Designing a minibinder against a Kocuria ArsR/SmtB family transcription factor

The target is an ArsR/SmtB family transcription factor from Kocuria, possibly just one domain of it: MSTATLTHTSALSRLGHALSDDARTRILLALREAPARPSELAGALGVSKQVMSNQLACLRGCGLVTATAEGRNVWYVLAEPRLGQALGDLLELTLTLDPDCCSAEGCTCT

The starting design is an 83-residue minibinder: QSASSRRLSRLMRNFASIFEDYLKRNPDADKEEKAAYFIQLAKTYRKIVKGSPEAREALDAFLREIAREYGLEKEYKKYEKQQ

This is the structural model for those sequences.
Amino acid sequence: MSTATLTHTSALSRLGHALSDDARTRILLALREAPARPSELAGALGVSKQVMSNQLACLRGCGLVTATAEGRNVWYVLAEPRLGQALGDLLELTLTLDPDCCSAEGCTCT
Amino acid sequence: QSASSRRLSRLMRNFASIFEDYLKRNPDADKEEKAAYFIQLAKTYRKIVKGSPEAREALDAFLREIAREYGLEKEYKKYEKQQ
């Protein structure tokens, strides 16, 4: 009972950490739309190849994306089909939240 | 069965999930909009699956079946003829 609860808490906290970065969130939302190569993601998000490589490594290490090699190309997709739907649900929820959350004086959420 | 076969099955499910999510997000999309999105998505997956002829044939059969399921068969056939 308590062991299962700690495991679920740790997993959710890791997801929260992955989503706390603007670039990682934008990458996940882009992959919700279609598979993409790192160069395409870097171009779309306006970030360097090095930044994109680091962020994709983080997302891959967290199990949120997977890479599929095709020749010299590497294609990224969301790791699970349901992840895209879950991100959509989270987005819907957060769009109804107070936009000043985490930017208010005294907030320590960051 | 094989790692290659499981990878292809996962990609096909991923395709279906992305397209169904698109339809949920765009309930008012007309047939032309739906077809354009479907075809662009199909192009991407065809680039990913270039390995064995069997894998490519399986993907193509899947794409035709999904196009039929969502009423995009004519639009997808037109795209295929232009390739």

Two binder helices form the interface. On the first, Ser17 and Ile18 rest against target Pro81 and Glu33, while Asp21 and Arg25 make salt bridges to target Arg32 and Glu33. The second covers the target's Ala34–Pro35 loop and Trp75 on a nearby strand. All structures and outcomes here are model predictions, untested at the bench. Each candidate is built from, and compared with, the best design so far, which I call the parent sequence.

1. I18N replaces a first-helix isoleucine that lies against target Glu33. Taken alone, this variant may well bind less tightly than the parent sequence. The model cannot place it reliably, perhaps because this interface depends on the isoleucine's nonpolar contact.

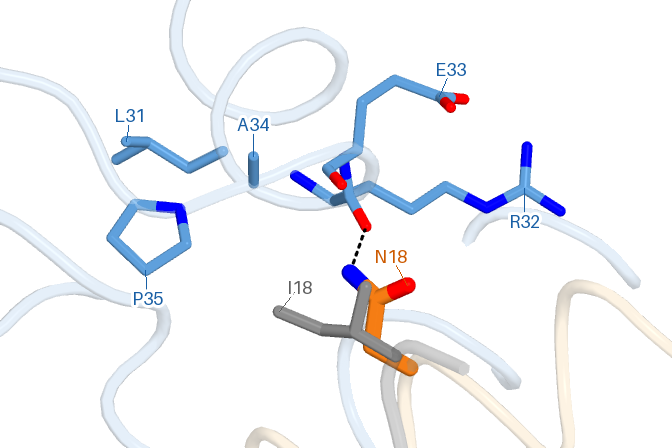
I18N beside target Arg32, Glu33 and Ala34, with the old side chain gray, the new one orange and target residues blue. Throughout, dashed lines are the polar contacts of just the one model drawn; a bond that most other predictions lack is treated as absent in the text.

2. N14L changes a first-helix asparagine that only grazes target Val77 and Leu78. The model suggests that this leaves affinity far lower than before. No dependable binding geometry emerges. Leucine looks reasonable beside those greasy residues, so the contacts don't explain the loss.

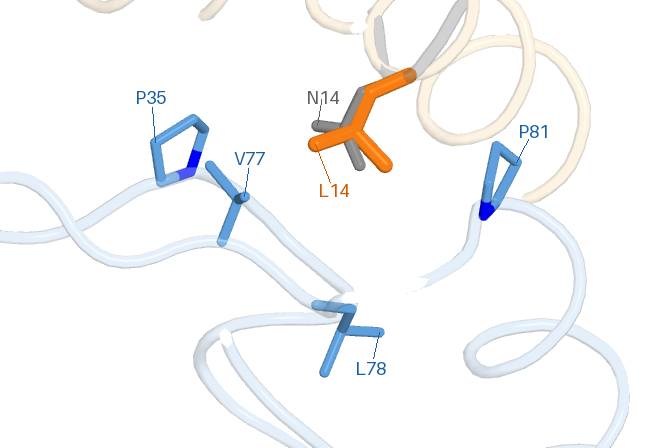
N14L overlaid on the earlier design's pose, near target Val77, Leu78 and Pro81.

3. Y45R and K50E alter a second-helix tyrosine resting on target Pro35 and a loop lysine at the edge of target Glu70. Predicted affinity is sharply diminished versus the parent sequence, and placement is uncertain. Losing the ring against proline could be responsible, as could putting two acids together.

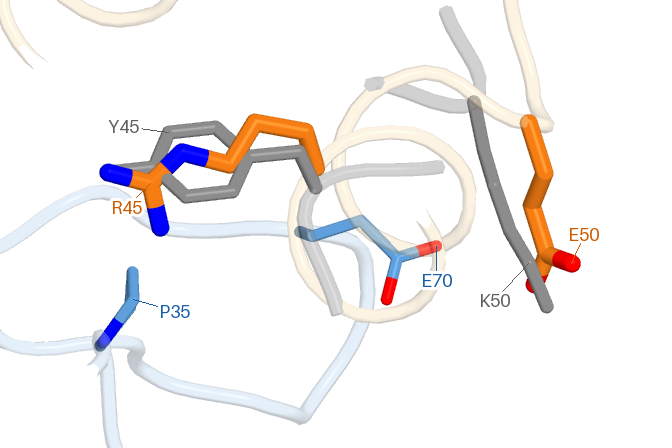
Y45R and K50E overlaid on the earlier pose, with target Pro35 and Glu70.

4. Y37N, I48W and K50H come together. Binder Tyr37 hydrogen-bonds to the target's Glu33 backbone, Ile48 touches target Pro35 and Trp75, and Lys50 skims target Glu70. Per the model, binding moves steeply downward, with no trustworthy arrangement. Tryptophan may be too bulky here, but the three effects cannot be separated.

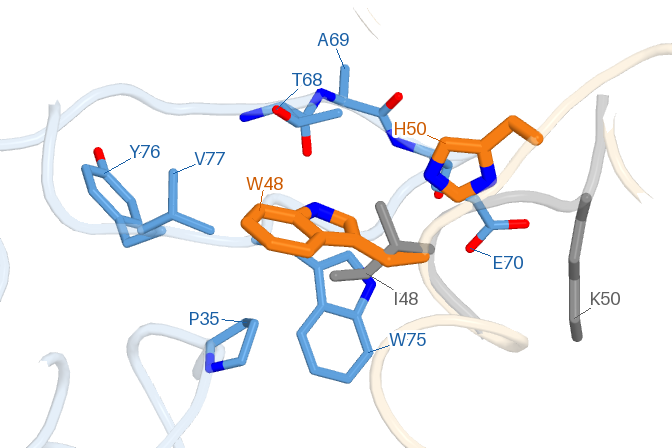
I48W and K50H overlaid on the earlier pose, around target Pro35, Glu70 and Trp75.

5. Y37F removes the hydroxyl from the second-helix tyrosine that bonds to the target's Glu33 backbone. The predicted association is about as strong as in the parent sequence, which stays in place. Phenylalanine only brushes Glu33, while binder Lys24 gains a hydrogen bond to target Gln85 and binder Arg25 settles against target Arg32. The tyrosine's bond seems dispensable, or compensated.

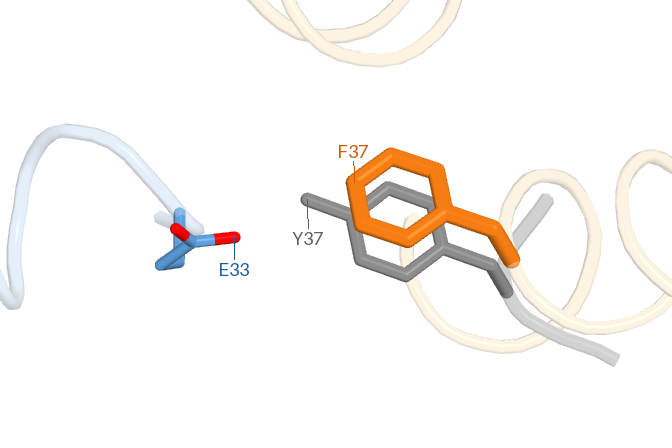
Y37F next to target Glu33.

6. I18V, K47W and I48L affect both helices. Binder Ile18 touches target Glu33, Lys47 lies on target Trp75 near the like-charged target Arg37, and Ile48 meets target Pro35 and Trp75. This variant may well bind far less tightly than the parent sequence, and its position is unresolved. Altered side-chain shapes may spoil the fit, though no single change can be blamed.

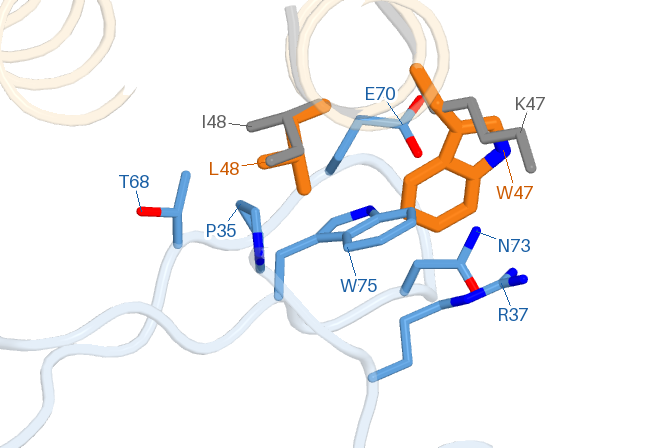
I48L and K47W overlaid on the earlier pose, near target Pro35, Arg37 and Trp75.

7. I18P puts proline in place of the binder isoleucine touching target Glu33. The model suggests that affinity ends up much lower than before, and offers no convincing complex. Proline lacks a backbone NH and probably disrupts the first helix.

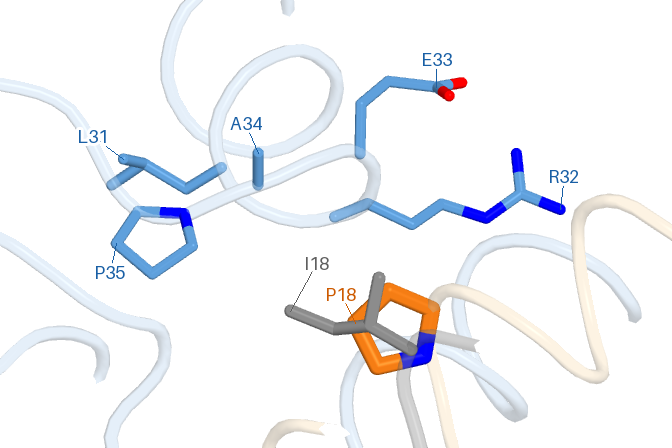
I18P beside target Arg32, Glu33 and Ala34.

8. R10S, L11V and L41V shorten three binder side chains. Arg10 and Leu11 lightly brush target Ala79 and Val77, respectively, and Leu41 sits against target Ala34. Predicted affinity is greatly diminished, with no settled docking. The smaller residues might leave gaps at the interface or within the binder.

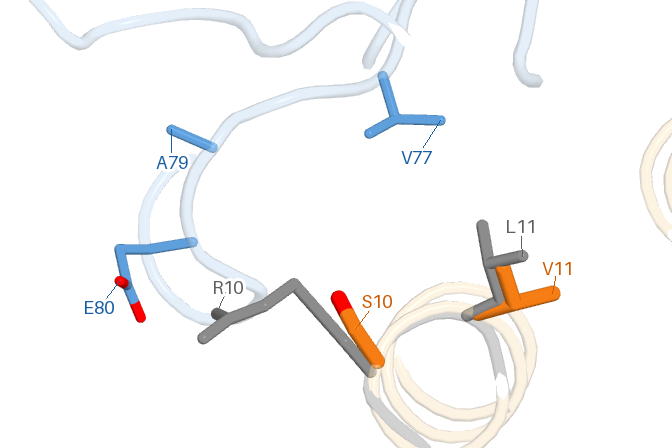
R10S and L11V overlaid on the earlier pose, with target Val77, Ala79 and Glu80.

9. I18R swaps the binder isoleucine against target Glu33 for a long, positive side chain. Per the model, binding moves far downward. The complex is too uncertain to show any pairing with Glu33. Arginine may be too large here, or repelled by target Arg32.

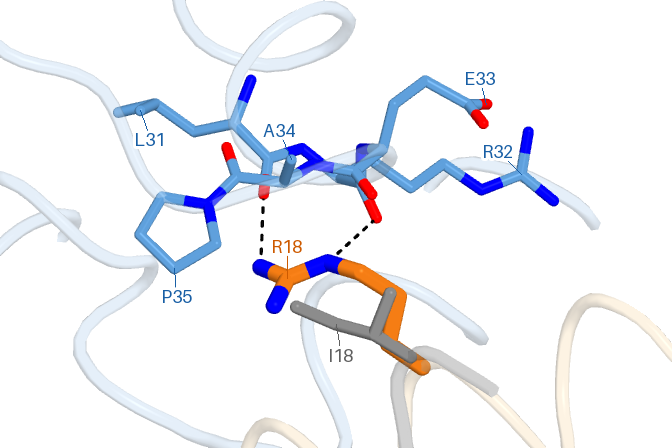
I18R near target Arg32 and Glu33.

10. S17F, I18N and T44R arrive together. Binder Ser17 touches target Pro81 and hydrogen-bonds to its backbone, Ile18 lies against target Glu33, and Thr44 meets target Pro35 and Trp75. The modelled association is stronger, and this becomes the parent sequence. Phe17 spreads across target Pro81, Arg82 and Gln85. Asn18 keeps the Glu33 contact and bonds to the target's Arg32 backbone. Arg44 touches Trp75, bonds to the Pro35 backbone and forms a salt bridge with target Glu40, despite approaching target Arg37. Binder Arg13 also pairs with target Glu80, and Ile48 reaches target Thr68, while Arg25 keeps touching Glu33 but loses its salt bridge. Broader coverage and new polar pairings plausibly help. Since I18N alone was unfavorable, its effect either depends on its companions or is outweighed by them.

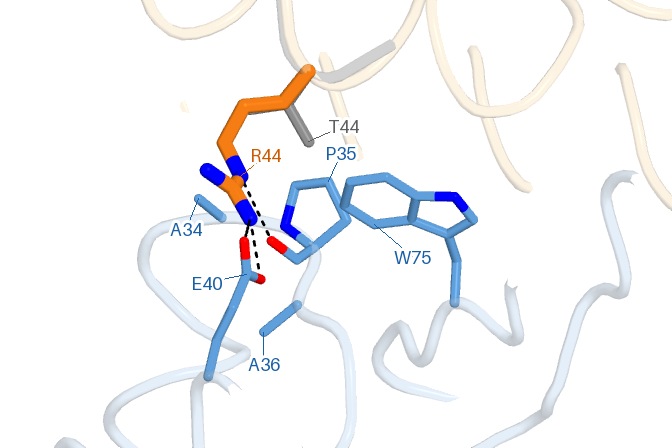
T44R among target Pro35, Glu40 and Trp75.

11. I48D changes the second-helix isoleucine now nestled among target Pro35, Thr68 and Trp75. On its own, it may well make binding far weaker than in the parent sequence. The model finds no reliable placement, probably because a charged carboxylate is costly to bury in this largely nonpolar patch.

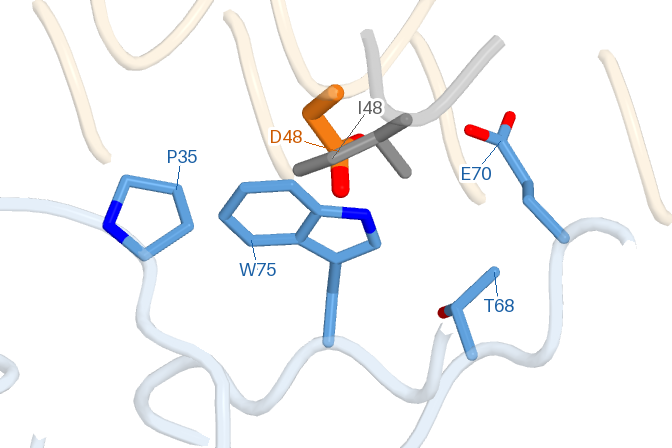
I48D with target Pro35, Thr68, Glu70 and Trp75.

12. N14L is tried on the current parent sequence, where binder Asn14 touches target Val77 and Pro81 and bonds to the Leu78 backbone. The model suggests that affinity is higher than before, so the change is kept. Leucine gives up the hydrogen bond but retains both nonpolar contacts. The contrast with candidate 2 suggests that leucine pays off only once this position sits snugly against the target.

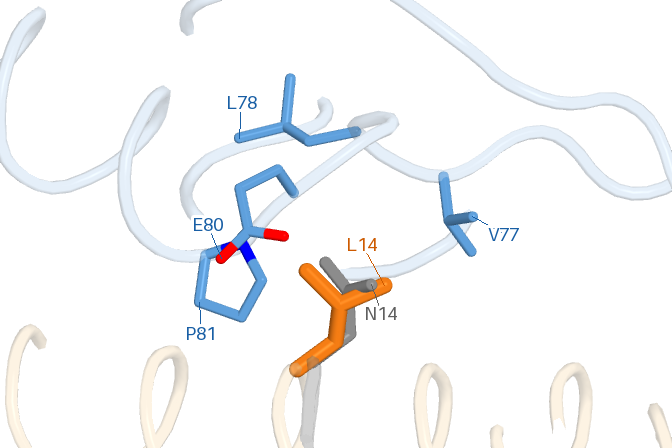
N14L against target Val77, Leu78 and Pro81.

13. Y45N replaces the binder tyrosine lying on target Pro35. Predicted affinity is heavily diminished versus the parent sequence, and the binder has no well-defined position. Aromatic rings stack well on proline, and losing that contact would fit both this result and candidate 3.

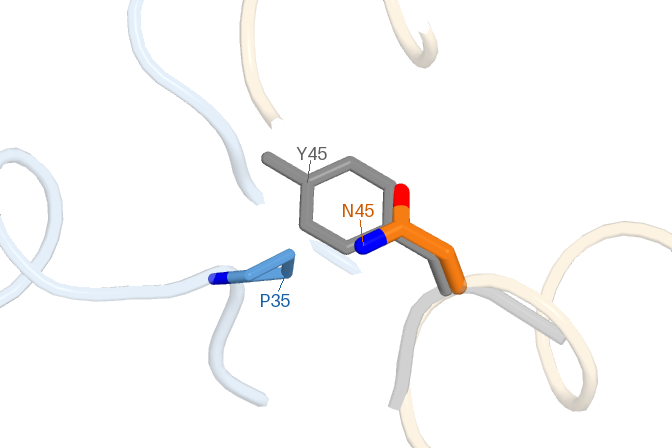
Y45N overlaid on the earlier pose, beside target Pro35.

14. K47S shortens the second-helix lysine resting on target Trp75. Per the model, binding moves upward, and the change is carried forward. Serine still touches Trp75, while binder Arg44 now lies against target Pro35 and is no longer close to target Arg37. Less bulk and positive charge may let Arg44 settle better.

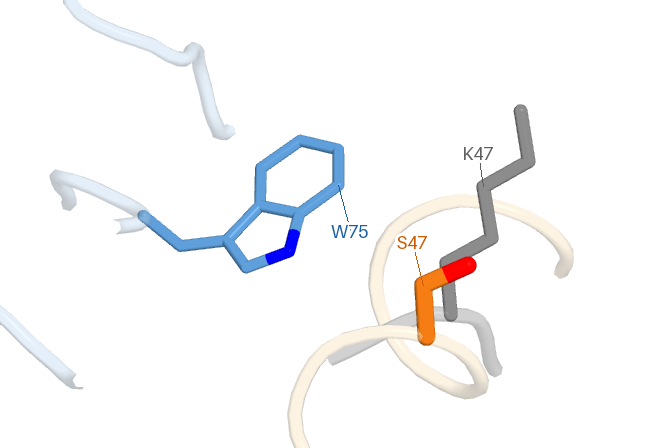
K47S next to target Trp75.

15. A3P and F17M both fall in the first helix. Binder Ala3 has no consistent target contact, whereas Phe17 now touches target Arg32, Pro81, Gly84 and Gln85. The computed association is much weaker than in the parent sequence. Methionine keeps all but Gln85, Pro3 makes no lasting contact, and binder Ile48 loses target Thr68. The ring's broad face may be missed, although proline could also disturb the helix.

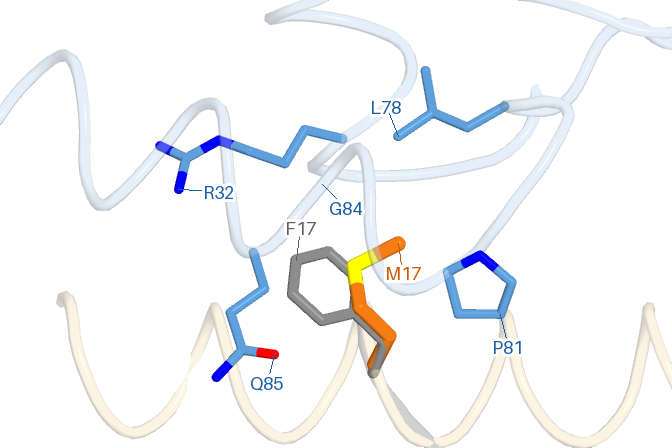
F17M among target Arg32, Pro81, Gly84 and Gln85.

16. L41G removes the second-helix side chain that covers target Ala34. Taken alone, this variant may well bind much less tightly. Glycine makes no lasting contact, binder Leu14 loses target Leu78, and Phe17 loses target Arg32 and Gly84. New contacts from binder Arg25 and Tyr37, including a salt bridge and a hydrogen bond to target Glu33, apparently cannot compensate. A cavity and a floppier helix probably shift the whole interface.

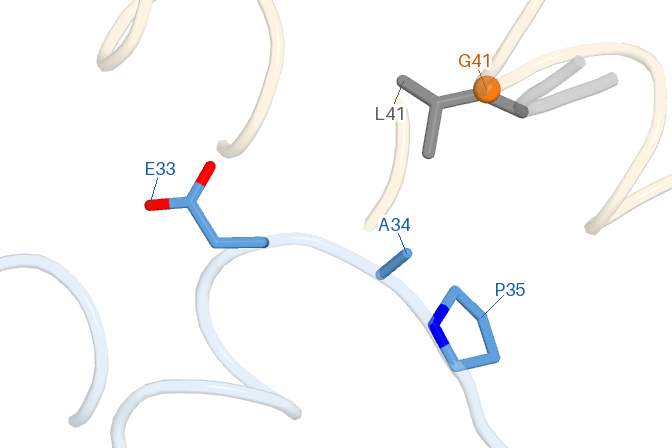
L41G near target Glu33, Ala34 and Pro35.

17. K24R and Q40M change one residue on each helix, neither in regular contact with the target. The model suggests that they leave affinity higher than before, and both are kept. Binder Arg24 remains unengaged, but Met40 reaches target Ala34. Binder Ser47 gains a hydrogen bond to target Trp75, while Phe17 loses target Pro81. Extra nonpolar cover on Ala34 is a plausible reason, though neither change is tested alone.

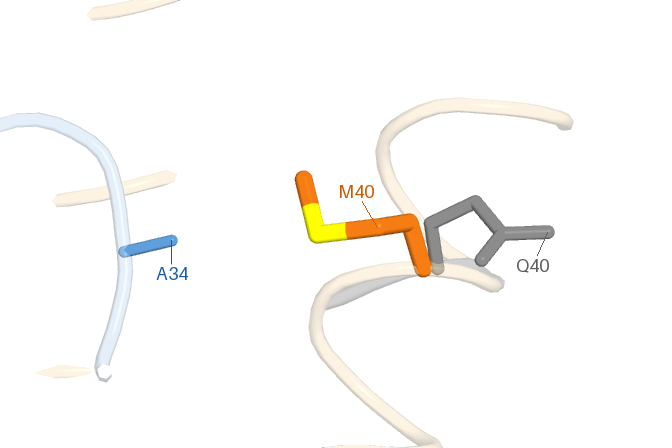
Q40M beside target Ala34.

Candidate 17 is the best design overall, with a confidently modelled interface and predicted binding far better than at the start. It carries N14L, S17F, I18N, K24R, Q40M, T44R and K47S: QSASSRRLSRLMRLFAFNFEDYLRRNPDADKEEKAAYFIMLAKRYRSIVKGSPEAREALDAFLREIAREYGLEKEYKKYEKQQ

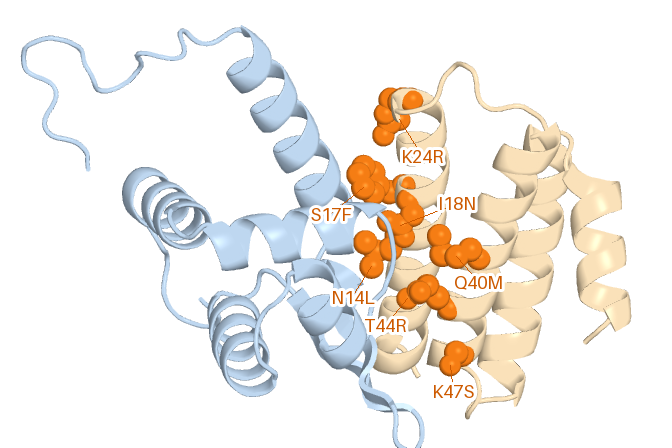
The whole final complex, with the target pale blue, the binder pale orange and side chains that differ from the start as orange spheres.

For this target, the predictions favor nonpolar cover over Ala34, Pro35 and Trp75. On the binder, that means leucine at 41, an aromatic ring at 45, isoleucine at 48 and probably methionine at 40. Along the first helix they favor phenylalanine at 17, against target Arg32, Gly84 and Gln85. Leucine at 14 suits target Val77, Leu78 and Pro81, but only alongside the changes from candidate 10.

Around these patches, the favored design pairs binder Arg13 with target Glu80, Asp21 with target Arg32, and Arg44 with target Glu40. Small, polar serine suits binder position 47, while the Tyr37 hydroxyl looks optional in the starting design. Asn18 reaches the target's Arg32 backbone but has support only in combination. The predictions argue against proline or arginine at binder position 18, glycine at 41, a small polar residue at 45 and an acid at 48.